Substitutions in a minibinder against a LAGLIDADG homing endonuclease

The target is a LAGLIDADG family homing endonuclease from Heyndrickxia coagulans.

Target sequence: MLAYDENYFENIDTANKAYIVGYITGDGTISDRKKSKRLTLTLAEEDKQLLLDIAKELNVVESVRFRKKNALNEQNKYSLPISSTKMCNDLMTLGIVPRKTGKEKWIHFDRLELQ

Starting binder sequence: QDLGDYFEDKEAMIKVVDQFGLVYDDETINQLKTQVRNINSLKDAAEMLKYFLKRQMRKYKEKVDKEEEYEKLKKALKNKNYKKAAIAFVRIVQ

Predicted complex (target, then binder):
């Protein structure tokens, strides 16, 4: 088992930490467990390498899990669960809160979205 | 090029984030604002915003002249036109 740094998000003082916070804000979920809090980051299979890069930076590559699709029109996914109350609390101080899964959103200030 | 260098301070960046409310719900906007306030530097706050937006914009990429968009960002922020600044910012990071 690889050791990981529970204090990684204590102080967002590097570009690597900042970009990971950006991805967690978009695709991460924090959930309460009986004895801990758990961060889960789940990405589509096409984003496998991104999830592996994040897991490597957090020293949790061994925790990455493959999630097989349930239907033909779904994508396979990869999931990174991290059980750490400290890490989750630091992320919550940054404004990340538990929330329901939402739909993907596209920014369209001009002509970027289909109408 | 470091997008953080274009912002005078965190307040200017927060006003740009406010414009993303045209697409994102209030909860998302509040999370981004909290992060801008709590991330140590404008450089790193801009990096956070960049990668949040890149993930969201993956499907729709417009071909842009990034040097032109950097100039638009600079001018818009100087003129405190935060809507135009937000548009330029998004077009740069896509």
């Amino acid at each position: 088992m690889l050791a990981y740094d529970e204090n990684y998000f204590e102080n967002i003082d590097t570009a690597n930490k900042a970009y990971i916070v950006g991805y967690i804000t978009g695709d991460g979920t924090i959930s309460d467990r009986k004895k801990s809090k758990r961060l889960t980051l789940t990405l589509a299979e096409e984003d496998k390498q991104l999830l592996l890069d994040i897991a490597k930076e957090l020293n949790v590559v061994e925790s990455v899990r493959f999630r097989k699709k349930n239907a033909l029109n779904e994508q396979n996914k990869y999931s990174l669960p991290i059980s750490s109350t400290k890490m989750c609390n630091d992320l919550m101080t940054l404004g990340i809160v538990p929330r329901k899964t939402g739909k993907e959103k596209w920014i369209h200030f001009d002509r970027l979205e289909l109408q | 090029q470091d997008l953080g260098d274009y912002f005078e301070d965190k307040e200017a960046m927060i006003k740009v984030v406010d414009q993303f409310g045209l697409v994102y719900d209030d909860e998302t906007i509040n999370q981004l604002k909290t992060q801008v306030r709590n991330i140590n530097s404008l450089k790193d706050a801009a990096e956070m915003l960049k990668y949040f937006l890149k993930r969201q914009m993956r499907k729709y990429k417009e071909k842009v002249d990034k040097e032109e968009e950097y100039e638009k960002l600079k001018k818009a922020l100087k003129n405190k036109n935060y809507k135009k600044a937000a548009i330029a910012f998004v077009r740069i990071v896509q």

Every structure and binding outcome here is a computational prediction, and none comes from an assay.

1. Q: Is the binder mutant with E27D, L53A and R55D predicted to improve on the starting design, our baseline? A: No, it's a step backward. Binder Arg55 forms salt bridges with target Asp27 and Asp47, whereas Asp55 loses both and brings a like charge close to target Asp27, a plausible cause. Shortening binder Glu27 also gives up contact with target Val97, while position 53 hardly touches the target in either form.

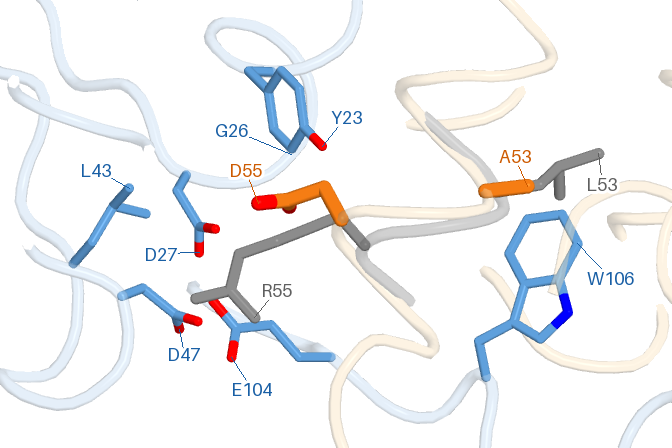
R55D and L53A near target Tyr23, Asp27, Asp47 and Trp106, with old side chains gray, new ones orange and target residues blue. Throughout, dashed lines are the polar contacts of just the one model drawn; some don't hold up in repeat predictions, and the text doesn't count them.

2. Q: Do Q35F, F52H and I87F together hurt or help predicted binding? A: They hurt. Binder Phe35 reaches target Gly95 and Ile96 but lacks the hydrogen bond from Gln35 to target Thr25. Binder His52 bonds to that threonine while losing target Gly26, and binder position 87 moves from target Phe109 to Glu113. With gains and losses mixed, the contacts single out no culprit.

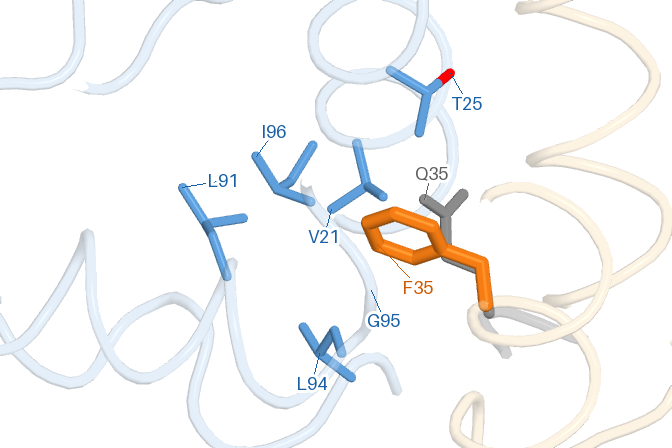
Q35F beside target Val21, Thr25, Leu94, Gly95 and Ile96.

3. Q: Say we engineer Y24R, N40D and L53K into the binder. Is a gain, a loss or no real change predicted? A: A loss. Binder Asn40 hydrogen-bonds to target Asn11 and pairs backbones with target Ile12. Asp40 keeps neither bond, perhaps because its charge suits nearby target Asp13 poorly. Binder Arg24 still lies against target Ile107, as the tyrosine does, and binder Lys53 finds no lasting contact.

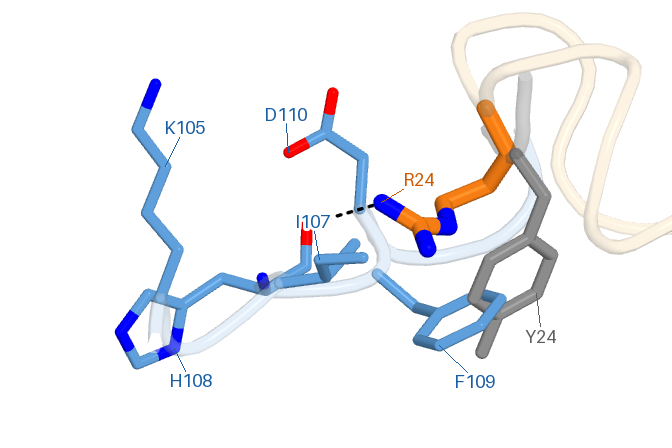
Y24R near target Ile107, His108 and Phe109.

4. Q: Is the F20L, Q35R and M48N mutant a predicted improvement over the baseline? A: No, it's a large step backward, and the complex can no longer be modelled with confidence. In the baseline, binder Phe20 rests on target Phe109, binder Gln35 on target Val21 and Leu94, and binder Met48 on target Ala18, Val21 and Gly22. Disturbing so much nonpolar contact at once may explain the drop.

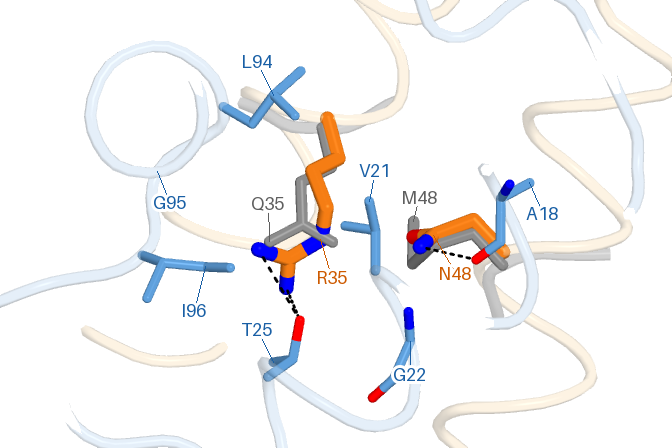
Q35R and M48N near target Ala18, Val21, Gly22 and Leu94.

5. Q: Does R58K hurt or help the binder's predicted binding? A: Neither. Binder Arg58 forms a salt bridge with target Asp47, and Lys58 keeps it while also reaching target Glu46. Either positive side chain seems to suit this acidic loop, and the baseline retains arginine.

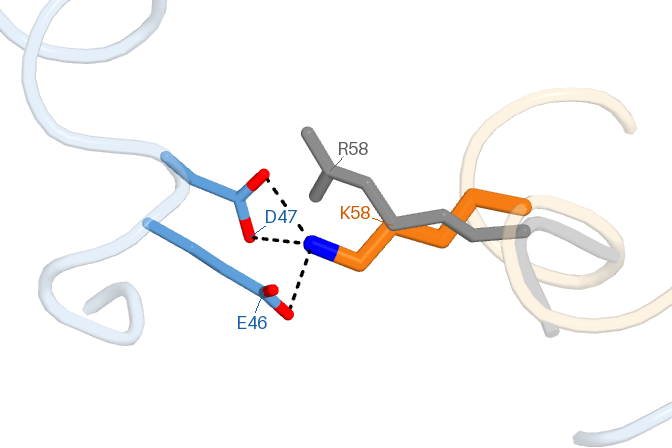
R58K beside target Glu46 and Asp47.

6. Q: Suppose we put D44Y into the binder. Gain, loss or no real change in computed binding? A: A gain. Binder Asp44 touches target Thr14 and hydrogen-bonds to the backbone of Ala15. Tyr44 spreads across target Ile12, Asp13, Thr14, Ala15 and Ala18, bonding to the backbone of Asp13. The ring's broader coverage probably outweighs the hydrogen bonds that binder Asn40 loses. This mutant becomes the baseline.

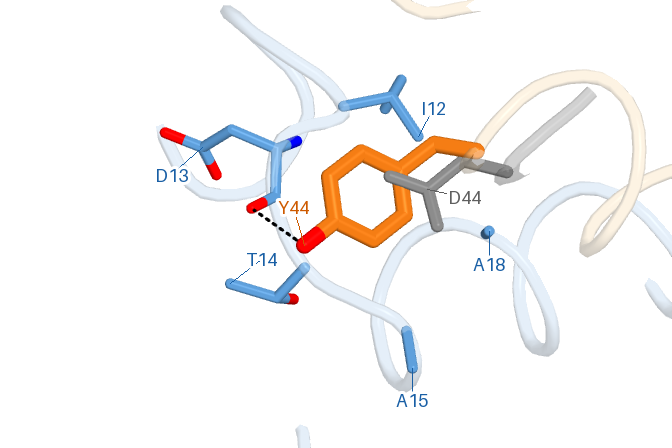
D44Y beside target Ile12, Asp13, Thr14, Ala15 and Ala18.

7. Q: Is the Q19E, I39M and Y60W mutant expected to bind better than the baseline? A: No, it's a step backward. Binder Met39 adds target Val21 to the isoleucine's contact with Ile12, binder position 60 shifts from target His108 to Phe109, and binder position 19 only grazes target Leu112 either way. Some packing disappears elsewhere, including binder Tyr24 on target Trp106, but no clear cause emerges.

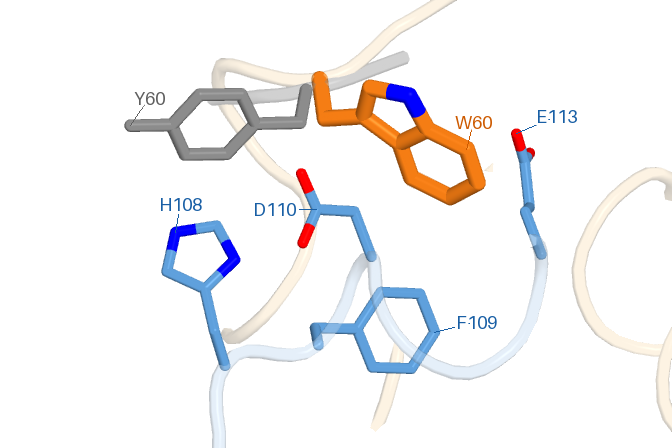
Y60W near target His108, Phe109 and Glu113.

8. Q: Would D26E in the binder hurt or help predicted binding? A: Neither. Binder position 26 has no persistent target contact as aspartate or glutamate, so a longer side chain of the same charge presumably has little to affect. The baseline stands.

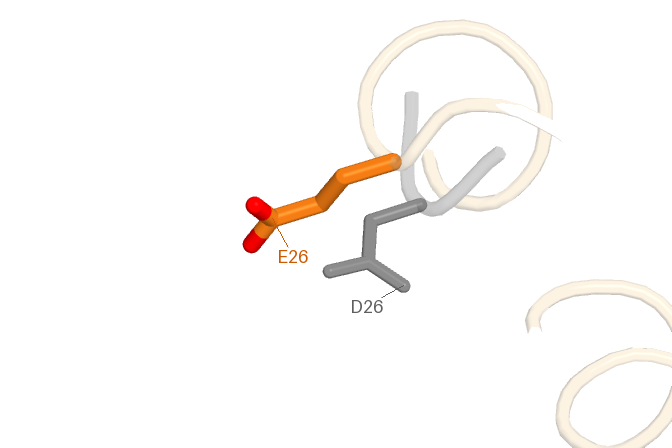
D26E, with no target residue close enough to be drawn.

9. Q: Say we give the binder M48K. Is the prediction a gain, a loss or no real change? A: A large loss, with no reliable placement of the binder. Binder Met48 lies against Ala18, Val21 and Gly22 on a target helix, which offer nothing to offset a buried charge. The site seems to need a nonpolar side chain, which also fits the result for the mutant containing M48N.

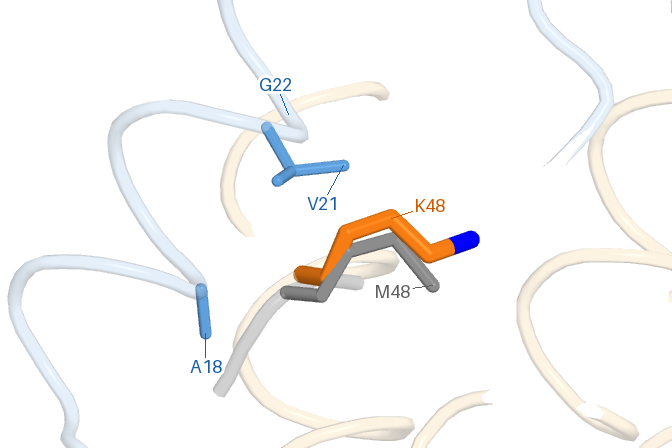
M48K near target Ala18, Val21 and Gly22.

10. Q: Is Q35R on its own a predicted improvement over the baseline? A: No, it's a step backward. Like Gln35, binder Arg35 touches target Val21, Thr25 and Leu94 and hydrogen-bonds to Thr25 and the Leu94 backbone, so its own contacts don't explain the result. Elsewhere, binder Phe20 and Val23 lose target Phe109, and binder Met48 loses target Ala18. Fitting in a long, charged side chain may shift the binder.

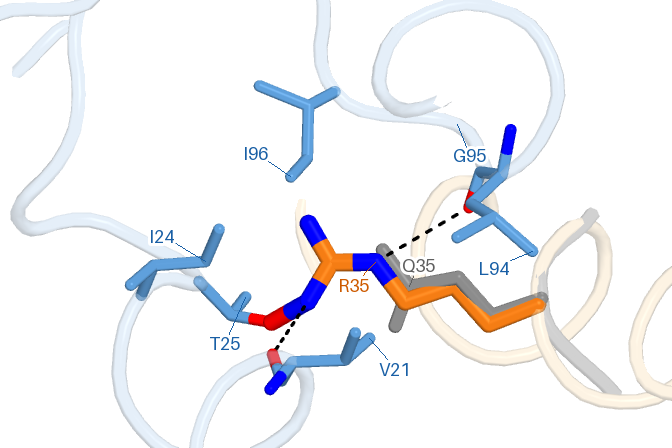
Q35R beside target Val21, Thr25 and Leu94.

11. Q: Do L22V, Q35L and Y60N hurt or help computed binding? A: They help. Binder Leu35 gives up the glutamine's hydrogen bonds and target Val21, but adds Gly95 and Ile96 to its contacts with Thr25 and Leu94. A medium-sized nonpolar side chain may suit this patch. Binder position 22 keeps target Leu112 and gains a backbone hydrogen bond to target Arg111, while binder Asn60 nearly lets go of target His108. The credit cannot be divided, and all three substitutions enter the baseline.

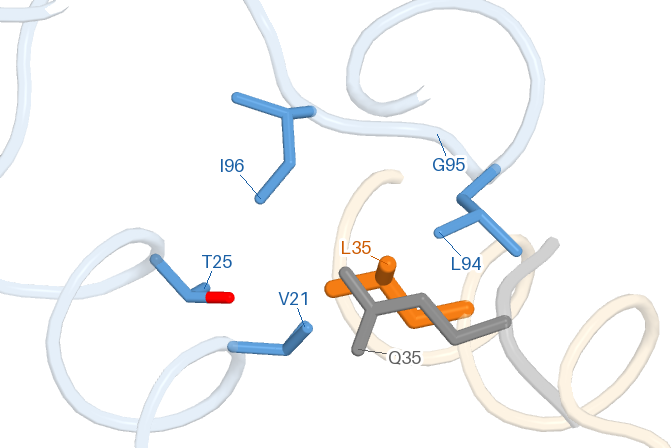
Q35L beside target Thr25, Leu94, Gly95 and Ile96.

12. Q: Suppose we engineer E47I into the binder. Gain, loss or no real change in predicted binding? A: A gain. Binder Glu47 only brushes target Ala18, whereas Ile47 settles against target Ala15, Ala18 and Tyr19. Two methyl groups and an aromatic ring are likely better partners for a hydrocarbon than for a carboxylate. Binder Gln56 also gains a hydrogen bond to the backbone of target Lys105. Ile47 joins the baseline.

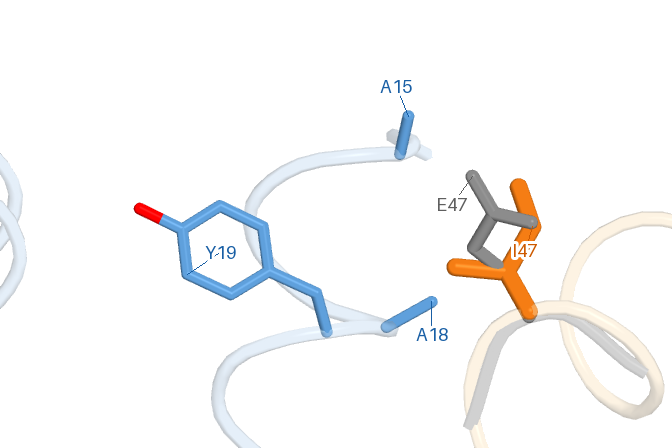
E47I beside target Ala15, Ala18 and Tyr19.

13. Q: Is the Y44H mutant predicted to improve on the baseline? A: No, it's on par. Binder His44 loses target Ala15 but still covers Asp13, Thr14 and Ala18, and its hydrogen bond goes to the backbone of target Ile12 instead of Asp13. A smaller ring with a polar group apparently does the same job. Tyr44 stays.

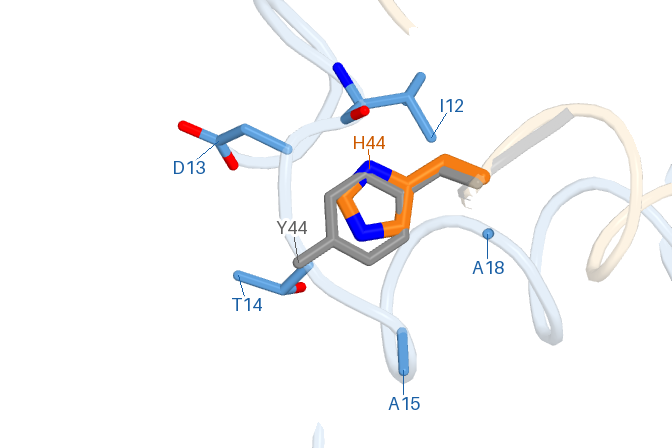
Y44H beside target Ile12, Asp13, Thr14 and Ala18.

14. Q: Do Y24D, L35R and E62M hurt or help predicted binding? A: They hurt badly. Binder Asp24 loses the tyrosine's contact with target Ile107, and binder Met62 loses the glutamate's contact with target Phe109. Binder Arg35 hydrogen-bonds to target Thr25 but brings charge to a largely nonpolar patch. Arginine's earlier setback there makes it a suspect, though all three substitutions may contribute.

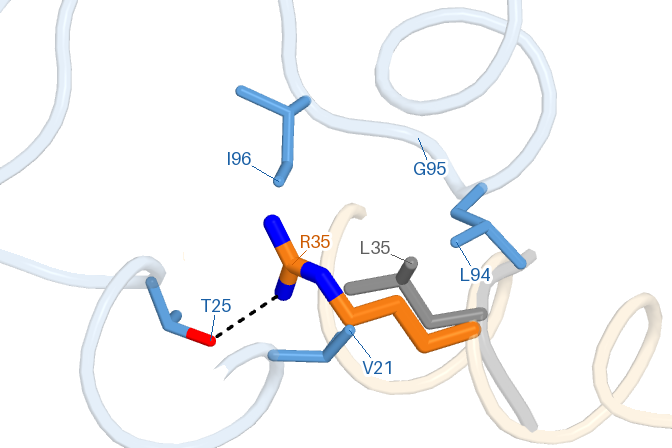
L35R beside target Val21, Thr25, Leu94 and Ile96.

15. Q: Say we build T34I, N38F and Q56F into the binder. Is a gain, a loss or no real change expected? A: A large loss. Binder Asn38 hydrogen-bonds to the backbone of target Thr93 and Leu94, and binder Gln56 to that of target Lys105. Phenylalanine side chains cannot make these bonds, a likely cost. Binder Phe38 scarcely reaches target Leu94, and binder position 56 moves from target Ile107 to Gly26. Binder position 34 keeps target Gly95, although neighboring Leu35 loses target Gly95 and Ile96.

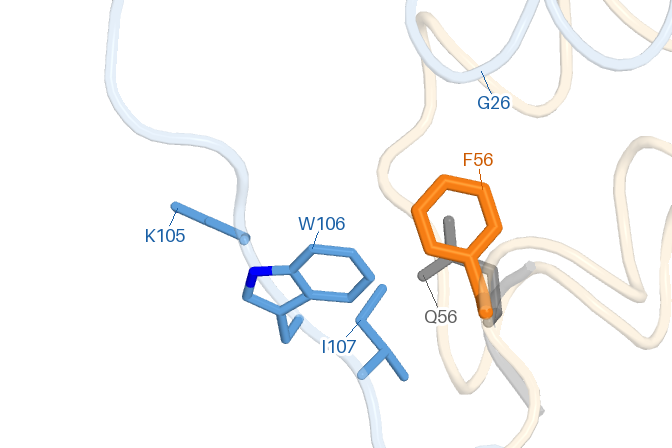
Q56F near target Gly26, Lys105 and Ile107.

16. Q: Is the Y44K, R55K and K59F mutant a computed improvement over the baseline? A: No, it's a step backward. Binder Lys44 lacks the tyrosine's contacts with target Ile12 and Asp13, including the hydrogen bond. Binder Lys55 forms its salt bridge with target Asp47 instead of Asp27, and binder Phe59 only skims target Trp106, where the lysine rests. Losing the ring at 44 may matter, but the mutant doesn't isolate it.

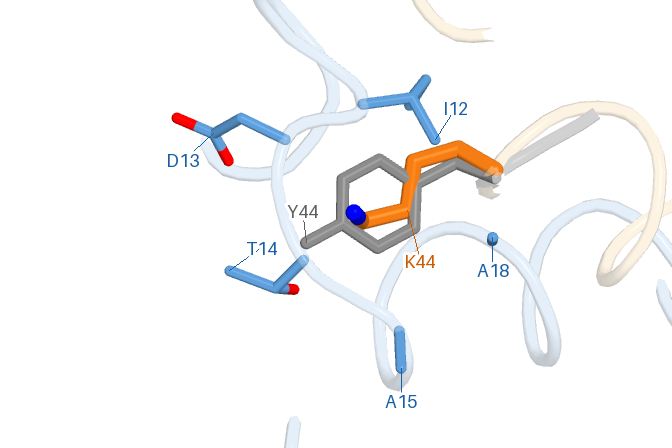
Y44K beside target Asp13, Thr14, Ala15 and Ala18.

17. Q: Does K59M hurt or help the binder's predicted binding? A: Neither. Binder Lys59 leans on target Trp106, while Met59 holds no regular contact, and binder Gln56 also slips off target Ile107. These contacts appear to contribute little. The baseline keeps lysine.

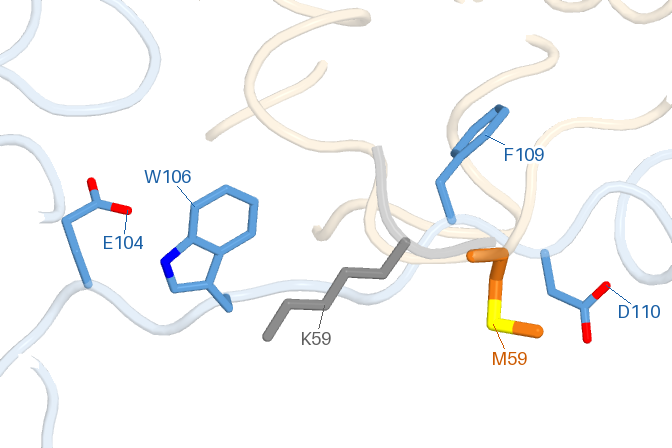
K59M near target Glu104, Trp106 and Phe109.

18. Q: Suppose the binder carries V90A. Gain, loss or no real change in modelled binding? A: No real change. Binder Val90 sits against target Phe109 and Leu112, which the shorter alanine hardly reaches. Other binder residues also cover both, perhaps making valine dispensable, and binder Asn60 gains a backbone partner in target Ile107 as binder Gln56 loses its bond to target Lys105. Val90 stays.

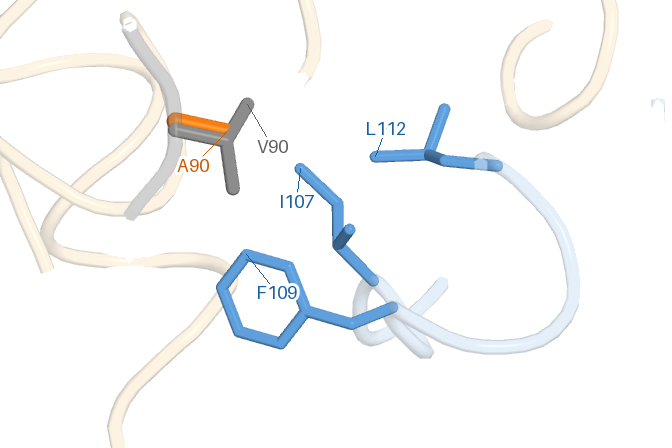
V90A near target Ile107, Phe109 and Leu112.

The best design is mutant 12, which carries L22V, Q35L, D44Y, E47I and Y60N. It is predicted to bind far better than the starting design, with a confidently modelled interface.

Final binder sequence: QDLGDYFEDKEAMIKVVDQFGVVYDDETINQLKTLVRNINSLKYAAIMLKYFLKRQMRKNKEKVDKEEEYEKLKKALKNKNYKKAAIAFVRIVQ

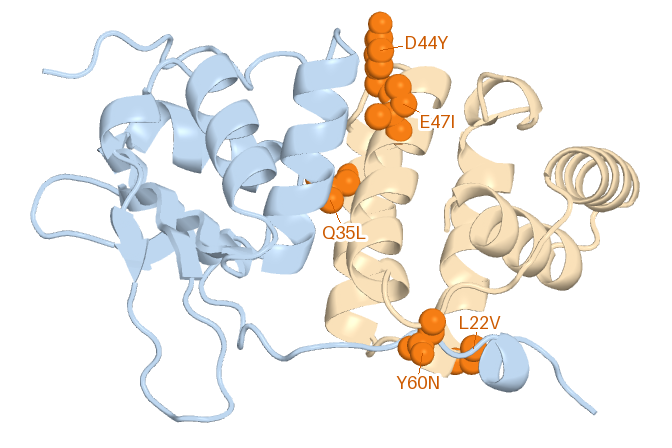
The whole final complex, with the target pale blue, the binder pale orange and side chains that differ from the start as orange spheres.

The predictions favor nonpolar coverage of the target helix running from Ala15 to Gly26. The best-supported choices in the binder are methionine at 48, isoleucine at 47, and a hydrogen-bonding ring at 44, tyrosine or histidine, reaching the target loop around Asp13. Binder Tyr51 and Phe52 extend this coverage, though neither is tested alone.

Evidence from combined substitutions suggests leucine at binder position 35, against target Leu94 to Ile96, and amide side chains at 38 and 56 that can bond to target backbone. Positive charges at binder positions 55 and 58 match target Asp27, Glu46 and Asp47, and lysine serves as well as arginine at 58. Binder positions 26, 59 and 90 tolerate the single substitutions tried.

The predictions most clearly disfavor lysine at binder position 48 and arginine at 35. Less directly, they argue against aspartate at binder position 55, facing the target's acids, and against replacing backbone-binding amides with phenylalanine.